# Editing an antibody Fv against a Leptolyngbyaceae DUF1830 protein

The binder covers a surface made of β-strands, a short helix and the loop that follows it, where exposed hydrophobic side chains lie among glutamates, glutamines and an arginine. This surface belongs to a DUF1830 domain-containing protein from unclassified Leptolyngbyaceae. All structures and binding outcomes described here come from computation, and none has been measured.

Target sequence: MVIERITCYYANTSSQIQVIRIANVTDWYFERILFPGQRLMFEAPAEAQLEIYANAALINEILCGQLEVRSPETVASPLA

Starting Fv: VH: EVQLVESGGGLVQPGGSLRLSCAASGFDLDGYRMHWVRQAPGKGLEWVASINSNTGTTYYADSVKGRFTISADTSKNTAYLQMNSLRAEDTAVYYCARDLKRGGLEYWGQGTLVTVSS VL: DIQMTQSPSSLSASVGDRVTITCRASQSISNALAWYQQKPGKAPKLLIYSTDTLQSGVPSRFSGSRSGTDFTLTISSLQPEDFATYYCQQTYSIRPTFGQGTKVEIK

The two are predicted to dock like this:
């Protein structure tokens, strides 16, 4: 079975350390620590939800489909 | 065919309570994020509450936090909004809606009117 | 919460006019923006999601675009059925806030 996979982009634009993780897809293991200003490209199933933790609290759940990278020109540096 | 049907609206006095229901058909509620959005007469749309039906995690607008409780019963395929300590400013049409996996509220119910007045 | 500032609050236009509505997010939301049309007495209807993707059944005269945190809905040639109120919504977070709305009226 082929699961649709997308390339995602996320940036920690806050002043706090964040832990981001995906926990809603069976056998998909993803967790990263992002310092303020740090950004990351990653692959995810289209149905994945990215959990955002700051100060050990879940502060957001973002649909990975919302983070899908368009062309390289559309991703360049609008993130400051 | 996906459908969402709200019910439970009505007239209530300030300080009173109501429970709204959102019956889903054509999909299983489990696995979706569900939202309540309200619209006061002549005003714009206001997000009220969200639930992740998989995890049971809930989120509330500051204007309703501590007074409203969103929940879901997957065995009945129904989402709920328990509204307590109602105020006149809670008067609105209340819609339930389901997220697309890429975002956006594709499916909305018809709305149910809640009127809070003496 | 992410604030969505929508403008104008209302506009008057004639059939055939090009109409532009803008929405600004208080922080980066990537491409996670939706546009809705609402007619009196009805639930909102999704027009566009992910900034510029037309929902099924939406006429091609509707389009969306983005510059940074500024988002635009364009109706290329206004039709009689397009007189309605339009809302933007950020879909970036599970707390999906709306703009204040733009009423499009017939001149």
């Amino acid at each position: 079975m082929v699961i649709e996979r997308i390339t995602c982009y996320y940036a920690n634009t806050s002043s706090q350390i964040q832990v981001i993780r995906i926990a809603n897809v069976t056998d998909w293991y993803f967790e990263r620590i992002l310092f303020p200003g740090q950004r990351l490209m990653f692959e995810a199933p289209a149905e994945a939800q990215l959990e955002i933790y700051a100060n050990a609290a879940l502060i957001n759940e973002i649909l990975c489909g919302q983070l899908e990278v368009r062309s390289p020109e559309t991703v360049a540096s609008p993130l400051a | 065919e996906v459908q969402l049907v709200e019910s439970g609206g009505g007239l209530v006095q300030p300080g009173g309570s109501l429970r709204l229901s959102c019956a889903a058909s054509g999909f299983d509620l489990d696995g979706y994020r569900m939202h309540w959005v309200r619209q006061a007469p002549g005003k714009g749309l206001e997000w009220v509450a969200s639930i992740n039906s998989n995890t049971g995690t809930t989120y509330y607008a500051d204007s309703v936090k501590g007074r409203f409780t969103i929940s879901a019963d997957t065995s009945k395929n129904t989402a709920y909004l328990q509204m307590n300590s109602l105020r006149a400013e809670d008067t609105a049409v209340y819609y339930c809606a389901r997220d697309l996996k890429r975002g956006g509220l594709e499916y909305w119910g018809q709305g149910t009117l809640v009127t809070v007045s003496s | 919460d992410i604030q969505m500032t929508q403008s104008p609050s209302s506009l008057s236009a004639s059939v055939g006019d090009r109409v532009t509505i803008t929405c600004r997010a208080s922080q980066s939301i990537s491409n996670a923006l939706a546009w809705y049309q609402q007619k009196p007495g009805k639930a909102p209807k999704l027009l566009i999601y992910s900034t510029d993707t037309l929902q099924s059944g939406v006429p091609s005269r509707f389009s969306g675009s983005r510059s940074g945190t500024d988002f635009t809905l364009t109706i290329s040639s206004l039709q009689p059925e397009d007189f309605a109120t339009y809302y933007c919504q950020q879909t970036y977070s599970i707390r999906p806030t709306f703009g204040q709305g733009t009423k499009v009226e017939i001149k």

Binder residues carry the prefix HC (heavy chain) or LC (light chain), and residues without a prefix belong to the target. Numbering runs sequentially along each chain and follows no antibody scheme. Each round edits the best design so far, called the parent.

## Round 1: HC R33→W

In the HC R33→W variant, predicted recognition of the target is far poorer than in the parent. The arginine, in CDR-H1, hydrogen-bonds to the backbone of E61 and rests against L63. With tryptophan, the complex cannot be modelled with confidence. A rigid indole probably cannot reproduce the combination of a flexible stem beside the leucine and a polar tip at the strand backbone. The edit is discarded.

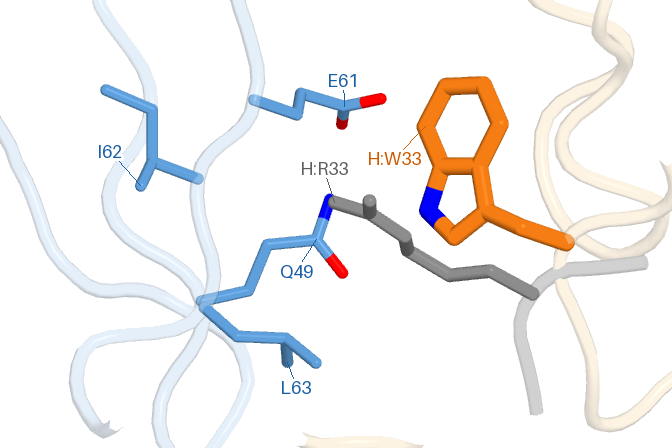
HC R33→W with target residues Q49, E61, I62 and L63, showing the old side chain in gray, the new one in orange and the target residues in blue. Throughout, dashed lines are the polar contacts of just the one model drawn; the description keeps to bonds found in a majority of the models.

## Round 2: HC Y59→G/LC I94→T

With HC Y59→G/LC I94→T on the binder, computed affinity falls below that of the parent. Both original residues lie against E61. HC Y59, in CDR-H2, also hydrogen-bonds to it, while the backbone of LC I94, in CDR-L3, bonds to N60 and to the E61 backbone. The variant has no reliable placement on the target. Removing a ring and shrinking a hydrophobic side chain plausibly weakens the packing around E61, but the two effects cannot be separated. Neither edit is kept.

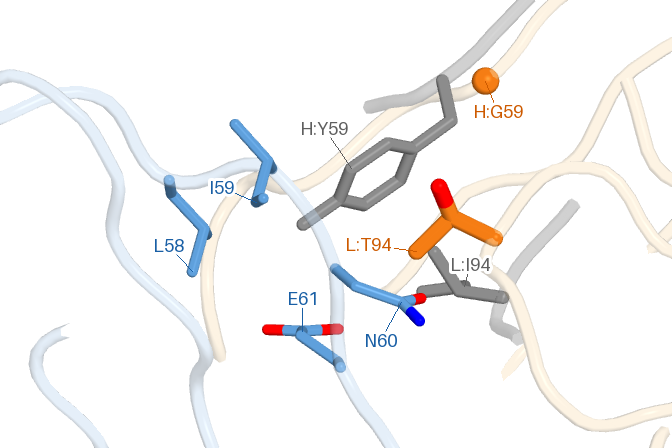
HC Y59→G/LC I94→T with target residues L58, I59, N60 and E61.

## Round 3: HC D99→Q

Versus the parent, HC D99→Q is predicted to bind worse. This CDR-H3 aspartate makes no persistent contact with the target, and the variant's binding geometry is uncertain, so contacts do not explain the loss. The short acidic side chain may help to shape its own loop. Aspartate stays.

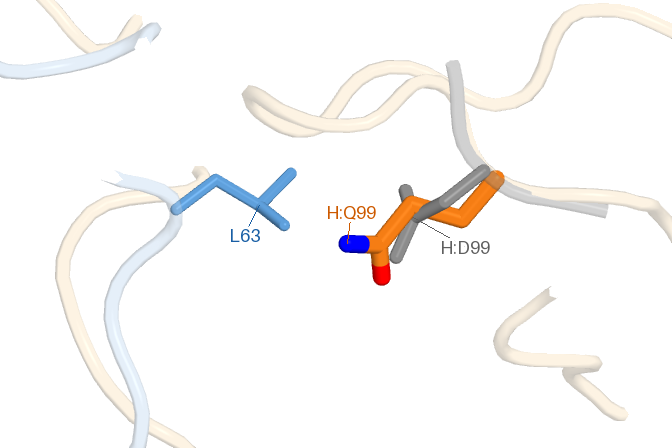
HC D99→Q, with the variant laid onto the parent's pose, near target residue L63.

## Round 4: HC R33→L/LC N31→S

Applied to this binder, HC R33→L/LC N31→S is predicted to be highly detrimental to binding. Leucine cannot make the arginine's hydrogen bond to the E61 backbone, and serine shortens a CDR-L1 side chain that leans on R70. No dependable model of the complex emerges. The resemblance to round 1 suggests that losing the arginine contributes, although neither edit is isolated here. Both are dropped.

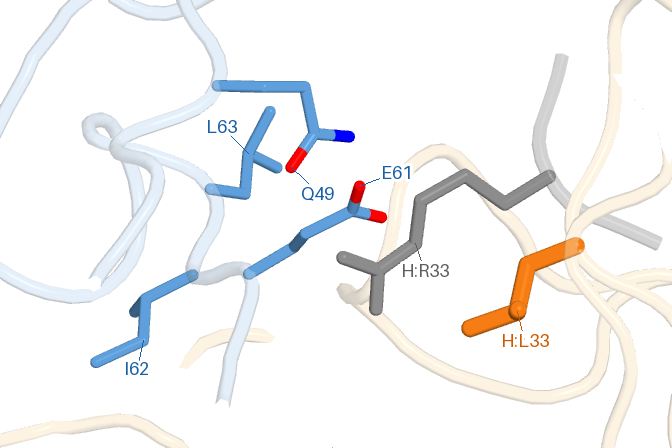
HC R33→L with target residues Q49, E61, I62 and L63.

## Round 5: LC A32→P

The LC A32→P variant, set against the parent, is modelled as a weaker binder. Proline at this CDR-L1 position sits against Q66 in the target helix, as alanine does, and the LC T91 backbone gains a hydrogen bond to Q66. However, the backbone bonds from HC R102 to Q66 and from LC I94 to E61 disappear. The proline ring may shift how the neighbouring loops sit on the target. Alanine is retained.

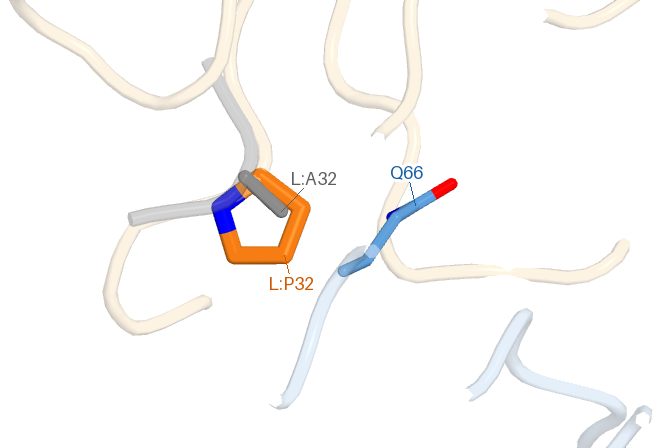
LC A32→P with target residue Q66.

## Round 6: LC I94→V

In the LC I94→V variant, recognition of the target is expected to be poorer than in the parent. Valine keeps the backbone hydrogen bond to N60 and contacts both N60 and E61, but the backbone pairing with E61 is lost, as is the packing of HC Y59 on that glutamate. Removing a single carbon appears to loosen the site where both chains meet the strand. The parent is unchanged.

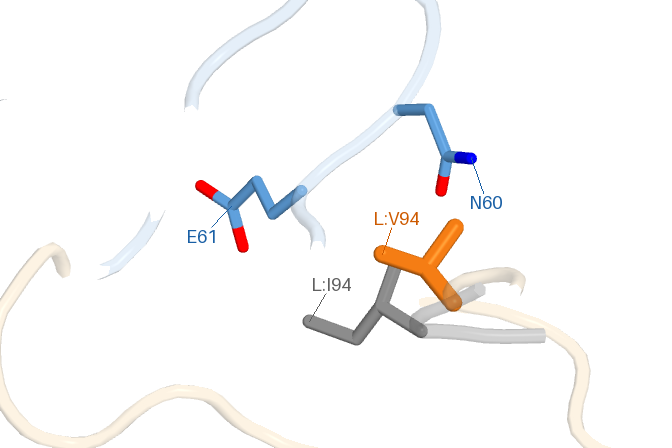
LC I94→V with target residues N60 and E61.

## Round 7: LC N31→T

With LC N31→T on the binder, predicted affinity decreases relative to the parent. Asparagine lies against R70, whereas threonine loses that contact and only grazes Q66. Its branch close to the backbone probably leaves it too little reach for the arginine, a limitation that the serine of round 4 would share. The edit is not kept.

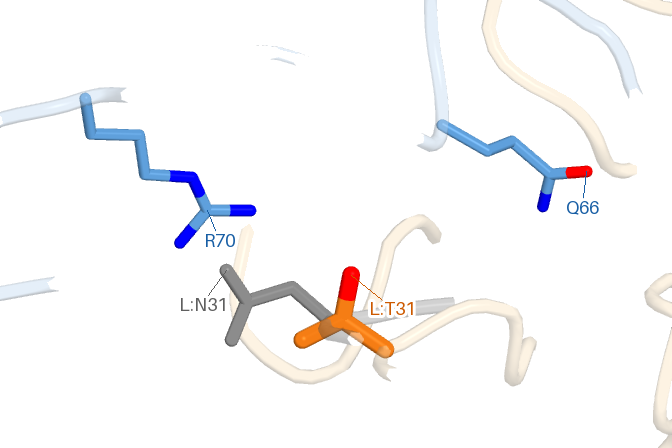
LC N31→T with target residues Q66 and R70.

## Round 8: LC A32→I/LC Y92→F

Versus the parent, LC A32→I/LC Y92→F is computed to bind far worse. In the parent, LC A32 fits against Q66, and LC Y92, in CDR-L3, covers the hydrophobic I62 and L67. The variant cannot be placed reliably. Isoleucine may crowd Q66, while phenylalanine keeps the ring and removes only a hydroxyl, but this round alone cannot assign the loss. Both edits are set aside.

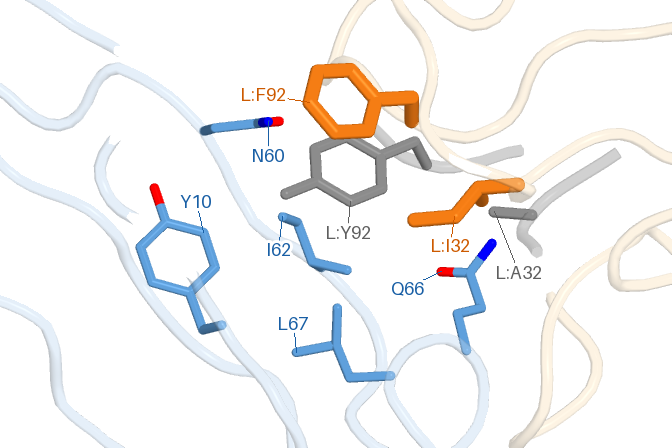
LC A32→I/LC Y92→F with target residues Y10, N60, I62, Q66 and L67.

## Round 9: HC T57→R

HC T57→R is predicted to be beneficial for binding the target. The threonine, in CDR-H2, scarcely reaches L58 and E61. Arginine forms salt bridges with E51 and E61, hydrogen-bonds to Y53 and lies along L58. Elsewhere, the LC T91 backbone gains a bond to Q66, and LC I94 loses its backbone pairing with E61.

The likely reason for the gain is that a long cationic side chain spans a gap to an acidic patch, while its aliphatic stem suits the adjacent leucine. This variant becomes the parent.

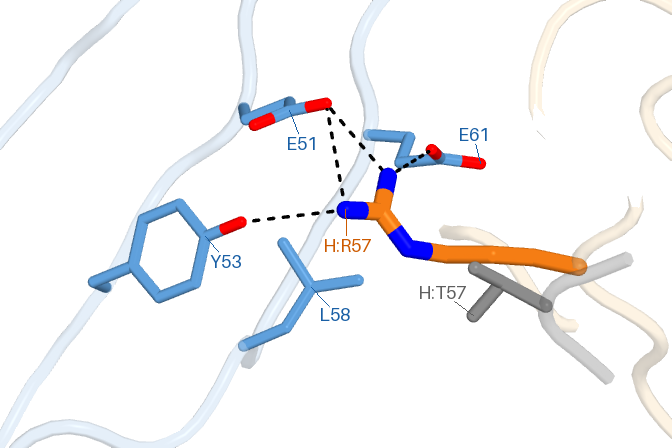
HC T57→R with target residues E51, Y53, L58 and E61.

## Round 10: LC S30→Q

The LC S30→Q variant, set against the new parent, is a stronger predicted binder. Serine at this CDR-L1 position only brushes Q66, whereas glutamine hydrogen-bonds to the backbone of Y9. Its greater length apparently brings an amide within reach of another target strand, outweighing the loss of a bond from HC R102 to the G65 backbone. The edit is carried forward with HC T57→R.

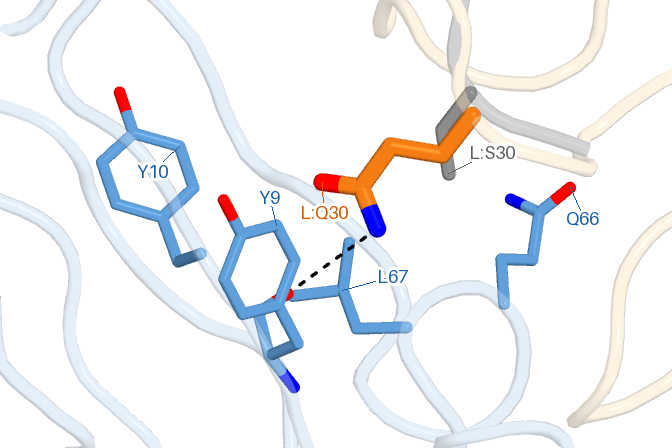
LC S30→Q with target residues Y9, Y10, Q66 and L67.

## Round 11: HC K101→R

In the HC K101→R variant, modelled recognition is about equal to that of the parent. The CDR-H3 lysine makes only glancing contact with A46, L63 and G65. Arginine settles against E47 without forming a salt bridge, so exchanging one positive side chain for another seems to add little. Lysine remains.

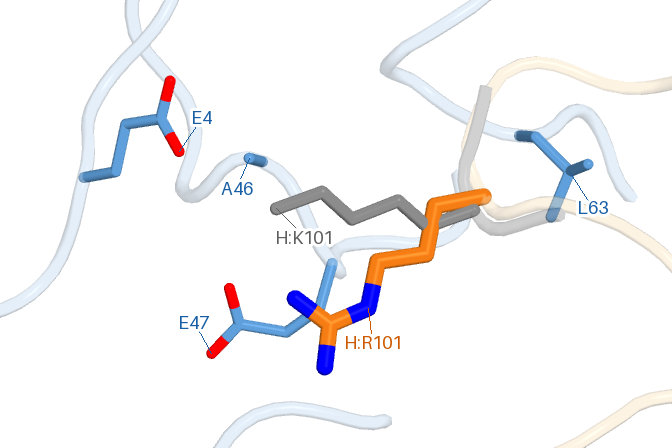
HC K101→R with target residues E4, A46, E47 and L63.

## Round 12: LC I94→M

With LC I94→M on the binder, computed affinity roughly matches that of the parent. The backbone hydrogen bond to N60 gives way to faint contact with N60 and E61, and HC R57 loses its bond to Y53, so the contacts do not account for the tie. Methionine may preserve hydrophobic bulk that valine and threonine lack, although those were tried on an earlier parent. Isoleucine is kept.

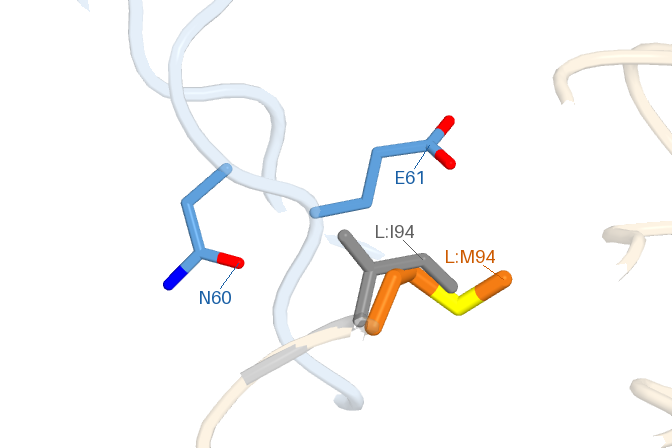
LC I94→M with target residues N60 and E61.

## Round 13: HC R33→Q

Versus the parent, HC R33→Q is expected to bind worse. Glutamine gives up both the hydrogen bond to the E61 backbone and the contact with L63, and merely skims Q49. LC I94 gains packing on N60 and E61, while HC Y59 loses its packing on E61. Taken with tryptophan and leucine, this suggests that neither bulk nor polarity alone replaces arginine's reach and charged tip. The edit is discarded.

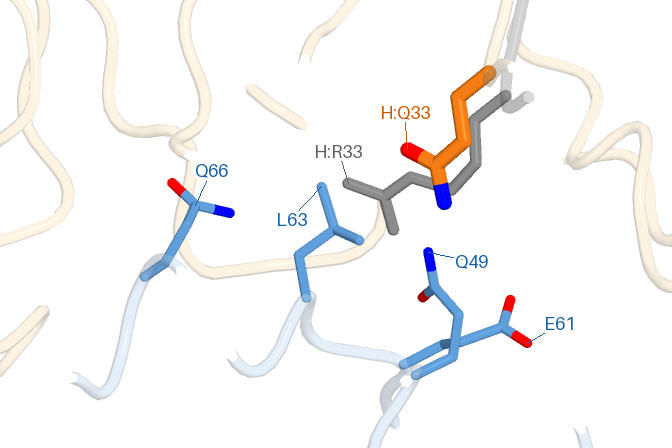
HC R33→Q with target residues Q49, E61, L63 and Q66.

## Round 14: HC G103→L

Applied to the parent, HC G103→L is predicted to be detrimental to binding. Leucine presses against L63 and Q66, which the CDR-H3 glycine hardly contacts. HC R33 gains a salt bridge with E61, and HC R102 gains hydrogen bonds to the E61 backbone and to Q66. In exchange, HC R33 leaves L63, HC N52 loses its bond to Q49, and HC Y59 no longer rests on E61.

The added bulk seems to displace an arrangement that already fits, so the new contacts bring no net benefit. Glycine stays.

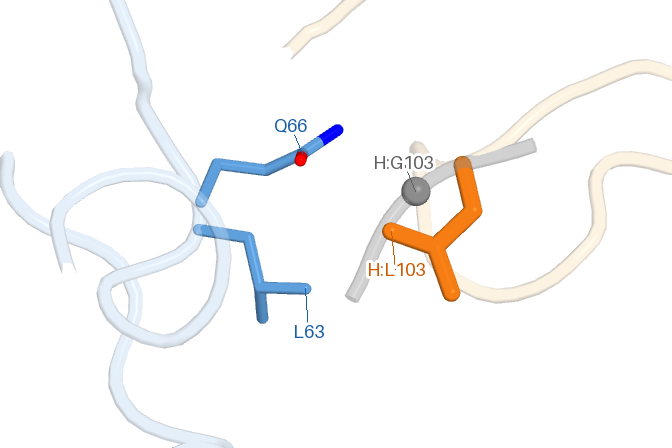
HC G103→L with target residues L63 and Q66.

## Round 15: HC N54→I/LC S50→I

The HC N54→I/LC S50→I variant is modelled as a stronger binder than the parent. HC position 54, in CDR-H2, remains in marginal contact with N24 and Q49. LC I50, in CDR-L2, keeps the serine's backbone hydrogen bond to R70 and adds packing against Q66 and R70, whose methylene groups offer nonpolar surface. New hydrogen bonds join LC Q30 to the A11 backbone, LC T53 to R70 and the LC Y92 backbone to N60, while HC R57 loses its bond to Y53.

The visible gains lie on the light chain, but neither edit is tested alone, so the credit belongs to the pair. Both enter the parent.

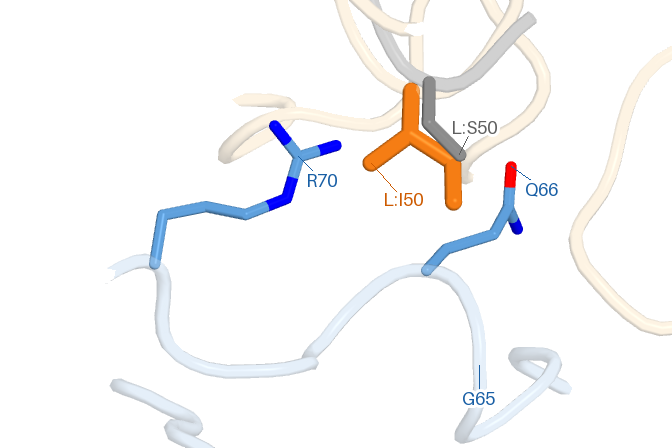
LC S50→I with target residues G65, Q66 and R70.

## Round 16: LC S93→H

In the LC S93→H variant, predicted recognition is on a par with the parent's. Histidine lies against N60, which the CDR-L3 serine only grazes, and LC Q30 gains packing on Y9. These additions bring no new hydrogen bond and are apparently too modest to matter. The edit is not adopted.

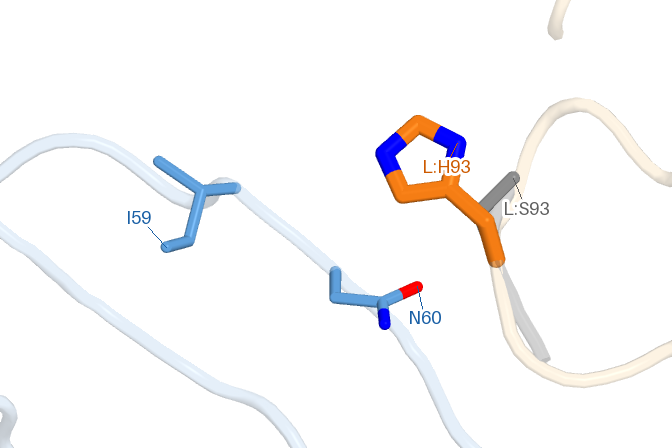
LC S93→H with target residues I59 and N60.

## Round 17: LC Y92→F

With LC Y92→F alone, expected affinity is about the same as the parent's. Phenylalanine preserves the packing on I62 and the backbone hydrogen bond to N60. LC Q30 gains packing on Y9, and LC I50 loses its backbone bond to R70. The hydroxyl therefore looks dispensable, which points to LC A32→I as the likelier cause of the loss in round 8, though the parent has since changed. Tyrosine is retained.

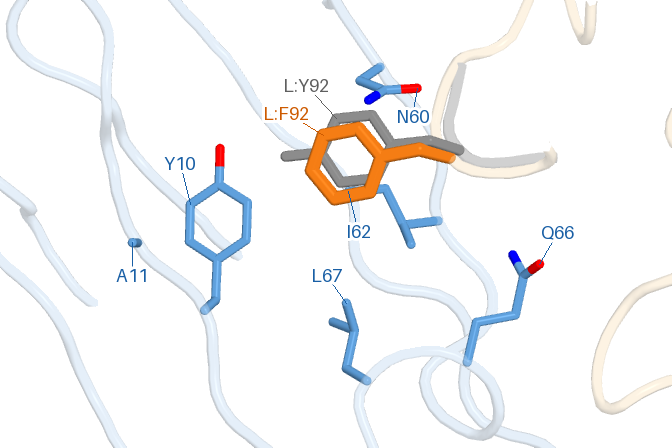
LC Y92→F with target residues Y10, A11, N60, I62, Q66 and L67.

## Round 18: HC R102→P

Versus the parent, HC R102→P is predicted to bind worse. Both residues contact G65, but proline cannot form the arginine's salt bridge with E68. Loss of that charge pair is the simplest explanation, and proline may also constrain CDR-H3. The parent stands.

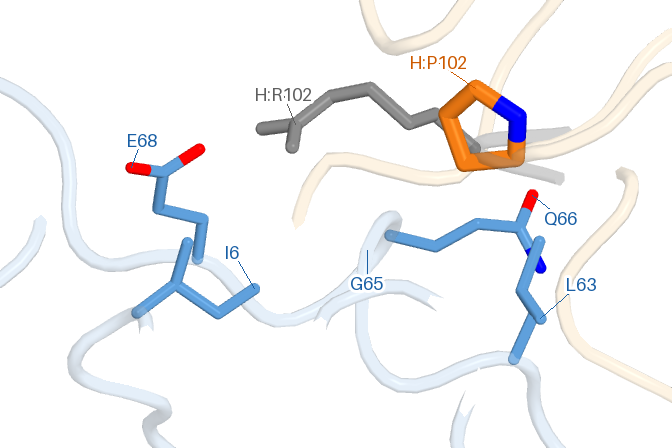
HC R102→P with target residues I6, L63, G65, Q66 and E68.

## The final design

The best design is the variant from round 15, which carries HC N54→I/HC T57→R/LC S30→Q/LC S50→I. It is predicted to bind far better than the starting Fv, and its interface is modelled with confidence.

Final Fv: VH: EVQLVESGGGLVQPGGSLRLSCAASGFDLDGYRMHWVRQAPGKGLEWVASINSITGRTYYADSVKGRFTISADTSKNTAYLQMNSLRAEDTAVYYCARDLKRGGLEYWGQGTLVTVSS VL: DIQMTQSPSSLSASVGDRVTITCRASQSIQNALAWYQQKPGKAPKLLIYITDTLQSGVPSRFSGSRSGTDFTLTISSLQPEDFATYYCQQTYSIRPTFGQGTKVEIK

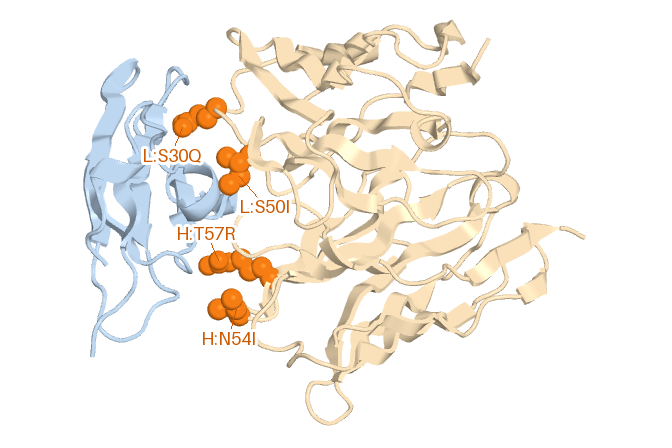
The final complex, with the target in pale blue, the binder in pale orange and the side chains that differ from the start as orange spheres.

## What this target wants from a binder

On the heavy chain, the predictions favor positive charge and hydrogen-bond donors facing the target's glutamates. E61 is the hub, engaged by HC N52, HC T55, HC R57 and HC Y59. Arginine is preferred at HC 57, where it bridges E51 and E61, at HC 33 beside L63, and at HC 102 opposite E68.

On the light chain, they favor a long amide at LC 30 to reach the Y9 and A11 backbone, asparagine over threonine at LC 31, and a sizeable hydrophobic residue, isoleucine or methionine, at LC 94. Either tyrosine or phenylalanine at LC 92 covers I62. LC T91 hydrogen-bonds to Q66, LC D52 and LC T53 engage R70, and isoleucine at LC 50, favored together with HC I54, lies against both target residues.

The predictions argue against replacing the arginines at HC 33 and HC 102, and for caution at HC D99 despite its lack of steady contact. They also disfavor enlarging LC A32 or HC G103, the small residues next to Q66. Extra length is most promising where a short side chain can grow to reach a charged partner or a backbone group without displacing its neighbours.